User: The target is a putative toxin-antitoxin system toxin component of the PIN family, from Chloroflexota, possibly just one domain.

Target sequence: MTERLRAVFDTNVIVSAFLSRSPTSPTQELIDRWLADEFTLVVCTAIVDELIEKLVERGVARSEIETFVALLDAFAEWVDIQEAAVVRLIPDDADDDVVIACALAGKADFVVTYDPHFAPLSNSYQGVRITKALPFLWAVRRDQPPAAK

Starting minibinder: QIRRLFKKFYKQFKRAVGKLLALRLSSKSNNSFFSRDRLKRILEKVEKRFYRKFGKLLEEFEQ

Predicted structure:
């Protein structure tokens, strides 16, 4: 396929990248590959505001938060979403509705999330695939999952 | 129009690189996301993105 992947990340995916101590973190690798220009990361103001709040709550240094926001400003694709475009799909988490709205507004192929509240959407919604970080990383790498298991 | 897009991209690029360099000069810890090794890798990636974008703008300018 010649098409470039486009994804929205749930804020906890990015928080995981900041907090992970694993040498093989899939979320850290996704950020590395995004910065290597391997896929388009789609964001909106509401997602970035929530991300900043969560990173502050987790004690991430202000200089690191500001640096990551500068990277998003330079290299992510920003979309505007209207409050009226946010569809109430996820009964237990309004923040997940914003993620879906961002993905639809930005014509993203994927939403990357760990949140089980997306289960009612059956892994896709209106052409947007909903997946965890590791399967999305396989798509970016153009890999198949390891066959050993 | 191309000049405007390049000026916007260059300004954003300069701000991002400036913050990355400031972190590298002040950071001594490998316990953060922006460890020394990651900062080096990020700076290399950001440099490549700049040259790729600059090359595309030059192609459009030469039409």
């Amino acid at each position: 396929m010649t098409e470039r992947l486009r994804a929205v990340f749930d804020t906890n995916v990015i928080v995981s990248a900041f907090l992970s101590r694993s040498p093989t973190s899939p979320t850290q690798e996704l950020i590395d590959r995004w910065l290597a220009d391997e896929f388009t990361l789609v964001v909106c103001t509401a997602i970035v505001d929530e991300l900043i709040e969560k990173l502050v709550e987790r004690g991430v240094a202000r200089s690191e938060i500001e640096t990551f926001v500068a990277l998003l400003d330079a290299f992510a694709e920003w979309v505007d979403i209207q409050e009226a475009a946010v569809v109430r799909l996820i009964p237990d988490d309004a923040d997940d509705d914003v993620v879906i709205a961002c993905a639809l507004a930005g014509k993203a192929d994927f939403v990357v999330t760990y949140d089980p509240h997306f289960a009612p959407l059956s892994n896709s919604y209106q052409g947007v695939r909903i997946t965890k970080a590791l399967p999305f990383l396989w798509a970016v790498r153009r890999d198949q999952p390891p066959a050993a298991k | 129009q191309i000049r405007r897009l390049f000026k916007k991209f260059y300004k954003q690029f300069k701000r991002a690189v400036g913050k990355l360099l400031a972190l590298r000069l002040s950071s001594k810890s490998n316990n953060s996301f922006f460890s020394r090794d990651r900062l080096k890798r990020i700076l290399e990636k950001v440099e490549k993105r700049f040259y790729r974008k600059f090359g595309k703008l030059l192609e459009e300018f030469e039409q």

How does the binder sit?

Advisor: It forms two helices joined by a loop. The first helix lies along the target's Ser63 to Phe75. The loop sets Phe33 and Phe34 against a hydrophobic patch around target Phe18, and the second helix covers target Leu35 and Phe75, with salt bridges to Asp32 and Asp37. All structures and binding outcomes here are computed, not measured.

User: Each candidate faces the best design so far, the reference. Do the binder swaps R41I and K45R sacrifice binding strength?

Advisor: No, predicted strength is preserved. In the second helix, Arg45 keeps lysine's contacts and adds a hydrogen bond to target Asp32's backbone. Ile41 drops a marginal contact, and binder Arg38 loses its hydrogen bond to target Gln28. These may cancel out. The reference stays.

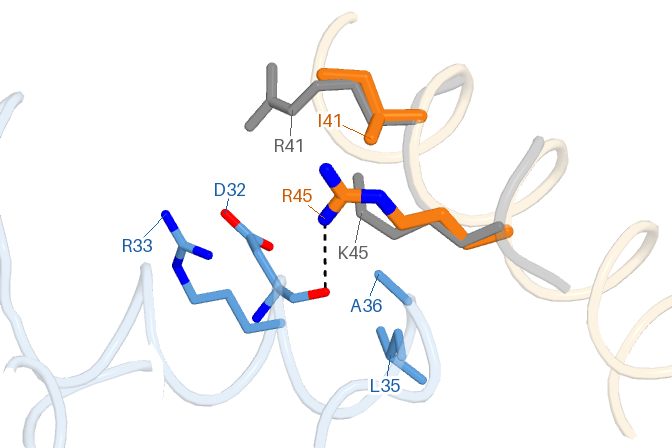
K45R and R41I near target Asp32, Leu35 and Ala36, with old side chains gray, new ones orange and target residues blue. The close-ups each come from a single predicted structure, whose polar contacts are dashed; only those that persist from model to model count as bonds in the text.

User: Is binding stronger or weaker with N31S and F33L in the loop?

Advisor: Stronger, by prediction. Where asparagine had no steady contact, Ser31 touches target Phe18 and hydrogen-bonds to Glu64. Leu33 stays in the hydrophobic patch, trading target Gln28 for Phe68. The smaller side chains may seat the loop better. This becomes the reference.

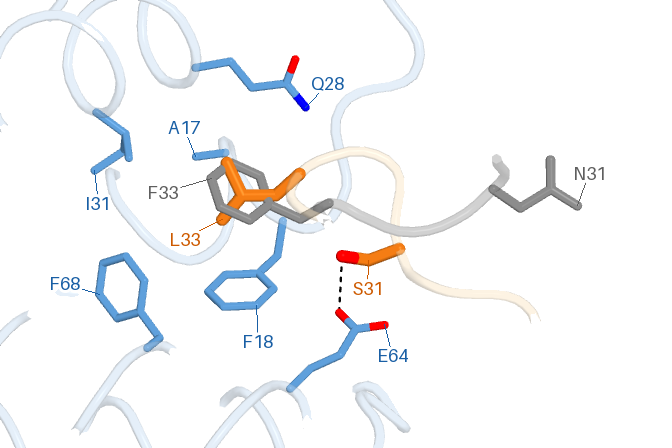
F33L and N31S beside target Phe18, Glu64 and Phe68.

User: What do A16Y and R49M do to the strength of the complex?

Advisor: They are predicted to weaken it greatly, leaving no reliable pose. In the first helix, Ala16 rests against target Ala70, where tyrosine may be too bulky. In the second, methionine cannot make Arg49's salt bridge to target Asp37. Either swap could be responsible.

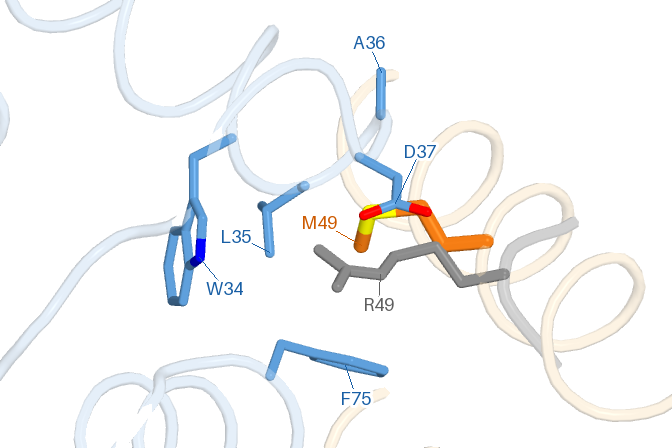
R49M, laid onto the reference pose, near target Trp34, Asp37 and Phe75.

User: Do F9M, L33V and V46T sacrifice strength?

Advisor: Yes, heavily in the model, and the binder shifts. Met9 loses phenylalanine's contact with target Phe75, while Thr46 brings a polar group against that ring. The shorter Val33 no longer reaches target Ile31 or Phe68. Poorer hydrophobic packing is a plausible cause.

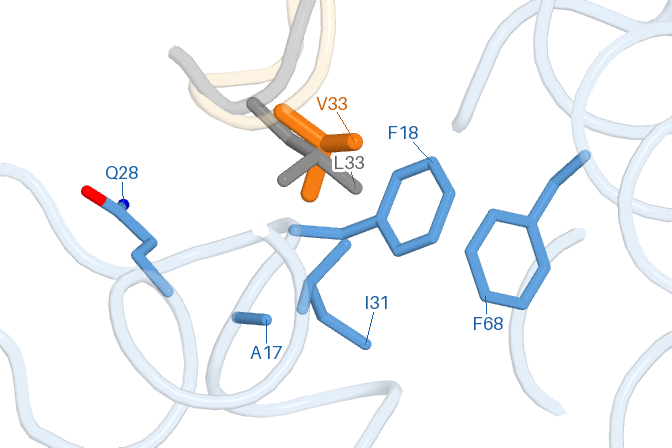
L33V near target Phe18, Ile31 and Phe68.

User: Stronger or weaker with A16W, S32N and V46K?

Advisor: Much weaker by prediction, with no dependable placement. Trp16 may crowd target Ala70, Asn32 may disturb serine's hydrogen bonds to target Ser20 and Gln28, and Lys46 would put a charge beside target Phe75. Their effects cannot be separated.

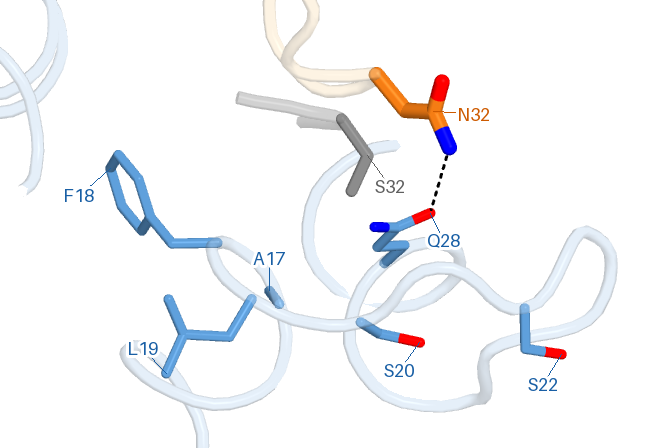
S32N near target Phe18, Ser20 and Gln28.

User: What do L20F and F34W do to the complex?

Advisor: They sharply weaken predicted binding, and the model cannot settle on a pose. Binder Leu20 and Phe34 both touch target Thr67, so enlarging both may overfill a shared space.

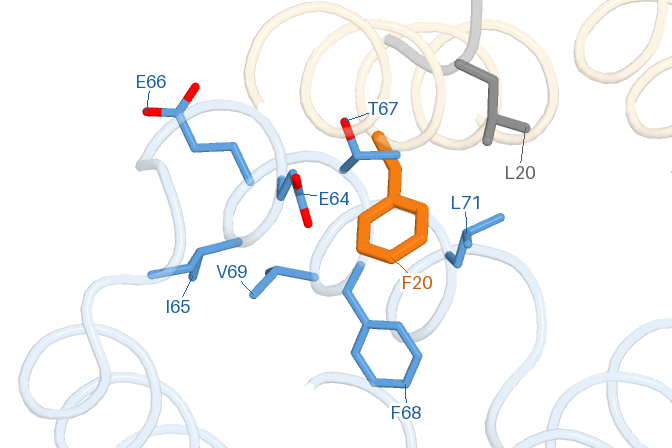
L20F, laid onto the reference pose, near target Thr67, Phe68 and Leu71.

User: Do A16I and K45L sacrifice strength?

Advisor: No, predicted strength improves. Ile16 offers target Ala70 more hydrophobic surface, and Leu45 keeps lysine's contacts with target Asp32, Leu35 and Ala36, suggesting that no charge is needed there. Binder Ser32 also gains a backbone hydrogen bond with target Phe18, though binder Gln12 lets go of target Asp73. Both swaps enter the reference.

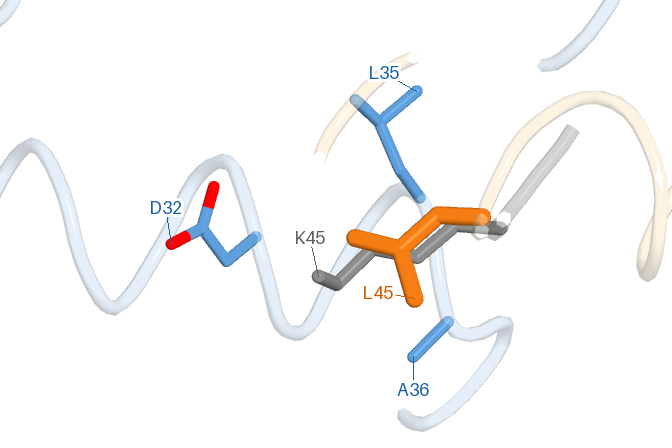
K45L against target Asp32, Leu35 and Ala36.

User: Stronger or weaker with F34W and I42K?

Advisor: Far weaker, as modelled. Trp34 touches the same target residues as phenylalanine, and Lys42 even adds a salt bridge to target Asp32, so the contacts explain little. Binder Ser31 does lose its backbone hydrogen bond to target Glu64. The larger ring may displace the loop, or lysine may suit target Leu35 poorly.

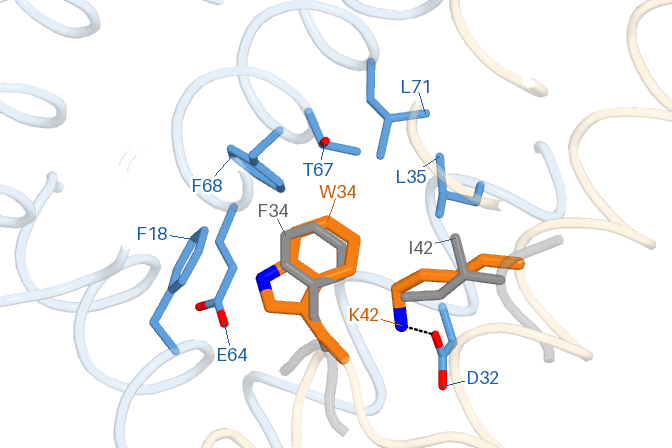
F34W and I42K with target Phe18, Asp32, Leu35 and Leu71.

User: What do S32G, F50Y and K53R do?

Advisor: They strengthen the modelled complex. Gly32 gives up serine's hydrogen bonds to target Ser20 and Gln28 but keeps the backbone bond with Phe18, and binder Ser31 gains a bond to that residue too. Glycine's flexibility may help the loop settle. In the second helix, Tyr50 stays on target Phe75, while Arg53 turns a glancing contact into packing there and hydrogen-bonds to target Ala74's backbone. All three join the reference.

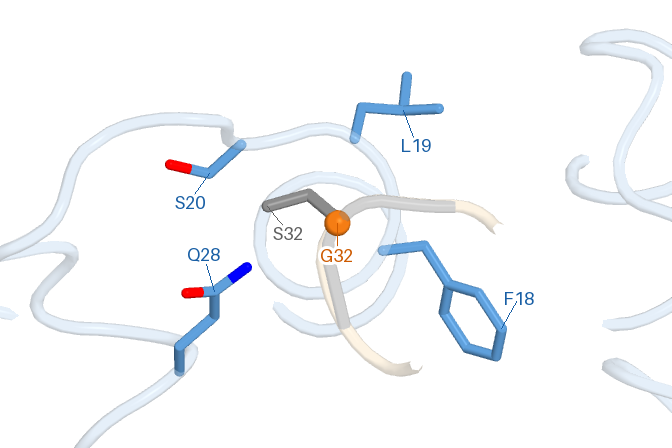
S32G beside target Phe18, Ser20 and Gln28.

User: Do K19Q and R49L sacrifice strength?

Advisor: Yes, predicted strength falls. Gln19, in the first helix, loses the salt bridge to target Glu66. Leu49 keeps arginine's packing but loses the bridge to target Asp37 and hydrogen bonds to the backbone of Trp34 and Leu35. Two charge pairs go at once.

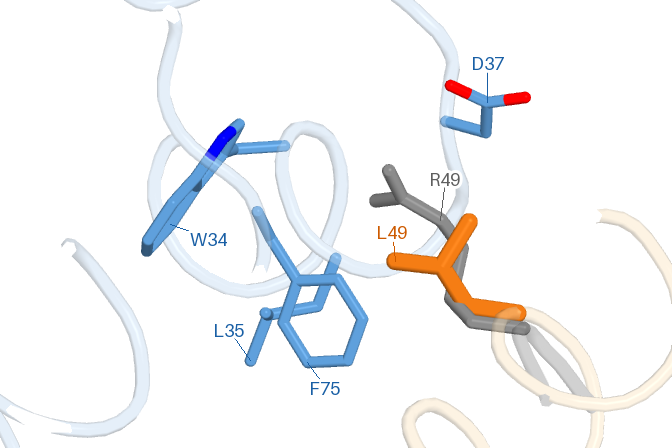
R49L near target Trp34, Leu35, Asp37 and Phe75.

User: Stronger or weaker with Q12R and F34M?

Advisor: Far weaker, the model says. Arg12 makes fuller contact with target Ala74, but Met34 misses target Leu71, and binder Lys19 loses its salt bridge. A flexible methionine may fill the patch less well than a flat ring, though Arg12 could also contribute.

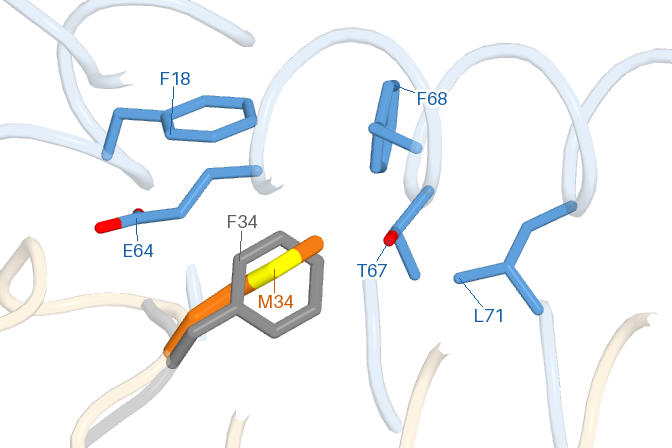
F34M among target Phe18, Thr67, Phe68 and Leu71.

User: What do Q12R and L23A do to binding?

Advisor: They weaken it severely in the prediction. Ala23, in the first helix, cannot reach target Ser63, Glu64 and Thr67 as leucine does. Arg12 again meets target Ala74, and binder Lys19's bridge again disappears, so the lost leucine may not be the whole explanation.

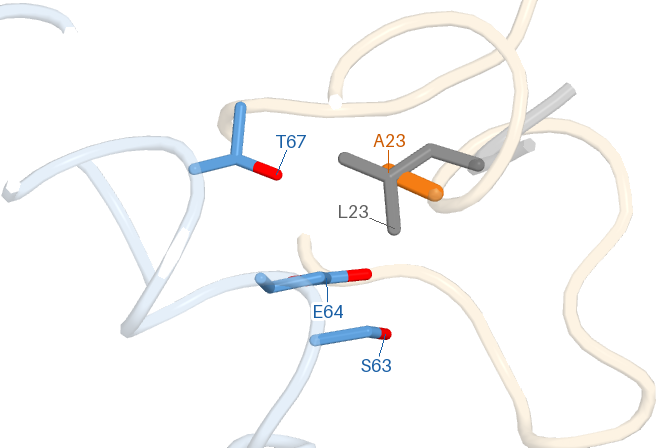
L23A facing target Ser63, Glu64 and Thr67.

User: Do K19Q and R49Q sacrifice strength?

Advisor: Yes, expected strength drops. Gln49 keeps a hydrogen bond to target Leu35's backbone, but the bridges to target Glu66 and Asp37 are both gone. Neutral polar groups apparently cannot replace the two charges.

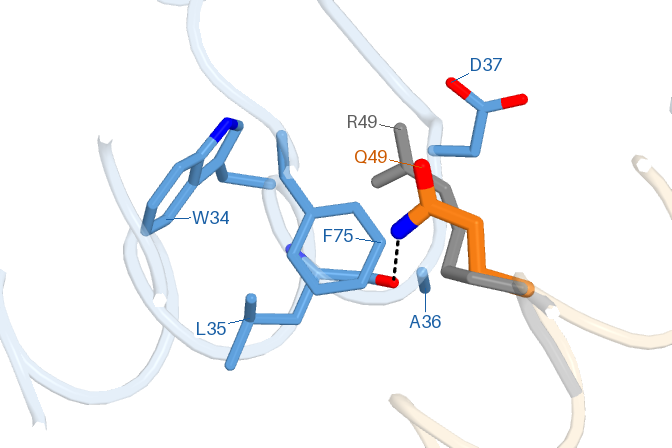
R49Q near target Leu35, Asp37 and Phe75.

User: Stronger or weaker with G18T, N30T and R49L?

Advisor: Weaker, by prediction. Position 18 has no steady contact either way, and Thr30 trades packing for a backbone hydrogen bond to target Glu64. Leu49 loses arginine's polar contacts, and binder Ser31 loses its bond to target Phe18. No single cause is isolated.

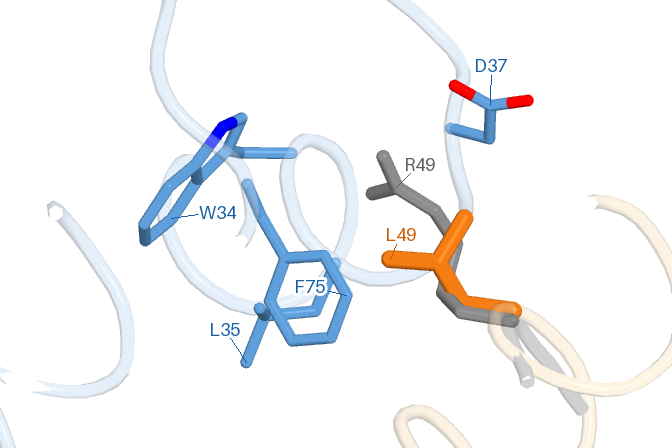
R49L beside target Trp34, Leu35 and Asp37.

User: What do S29T and R49L do?

Advisor: Nothing notable to predicted strength. Loop position 29 only grazes target Glu64 either way, and Leu49 still lies against target Leu35, Asp37 and Phe75. Arg49's charge thus looks dispensable here, suggesting that the accompanying swaps matter in the earlier losses. The reference stays.

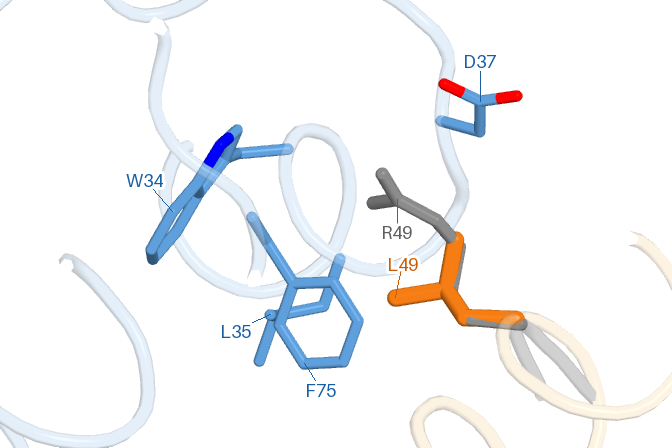
R49L with target Leu35, Asp37 and Phe75.

User: Do K19Q, K28E and E60D sacrifice strength?

Advisor: No, computed strength holds about level. Binder positions 28 and 60 make no steady contact before or after. Gln19 loses target Glu66 and Ala70 but keeps Thr67. It seems that either this salt bridge or Arg49's can go, while losing both is costly. The reference stays.

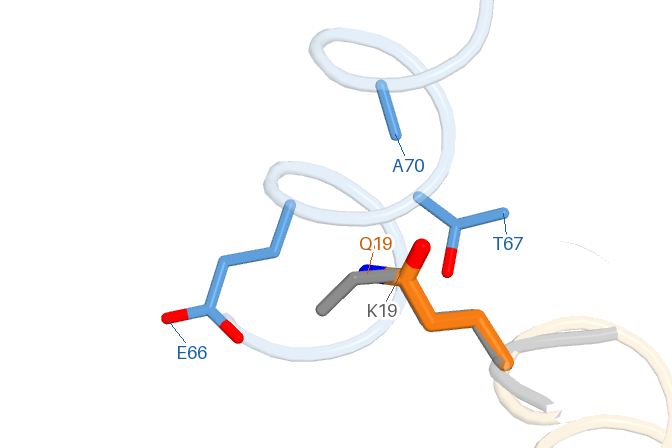
K19Q near target Glu66, Thr67 and Ala70.

User: Which design is best overall?

Advisor: The reference carrying A16I, N31S, S32G, F33L, K45L, F50Y and K53R. It is predicted to bind far better than the start, with a confidently modelled interface.

Final sequence: QIRRLFKKFYKQFKRIVGKLLALRLSSKSNSGLFSRDRLKRILELVEKRYYRRFGKLLEEFEQ

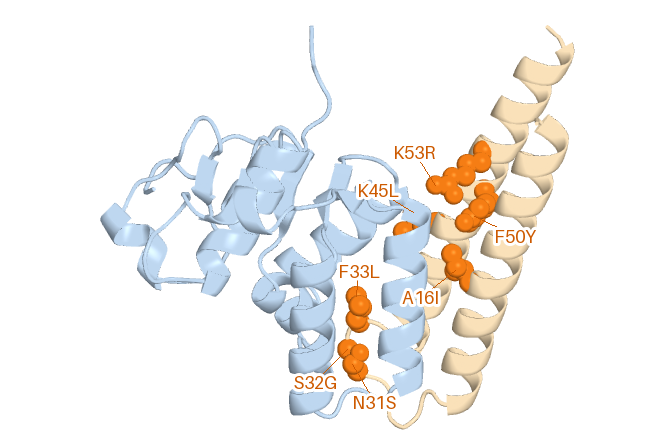
The whole final complex, with the target pale blue, the binder pale orange and side chains that differ from the start as orange spheres.

User: What does this target want from a binder?

Advisor: The predictions favor a close-fitting loop. Small Ser31 and Gly32 hydrogen-bond to target Phe18, Ser31 also holds target Glu64, and Leu33 and Phe34 fill the patch formed by target Phe18, Ile31, Phe68 and Leu71.

On the helices, they favor aliphatic side chains: Ile16, Leu20 and Leu23 along the target's Ser63 to Leu71, and Ile42 and Leu45 over its Leu35. Binder Val46, Tyr50 and Arg53 cover target Phe75. At least one of the binder's Lys19 and Arg49 should stay charged, pairing with target Glu66 or Asp37 respectively.

They disfavor aromatics at binder positions 16 and 20, tryptophan or methionine at 34, shorter side chains at 23 and 33, polar ones at 42 and 46, and arginine at 12. Each of these appears only alongside other swaps, so the individual warnings are inferences.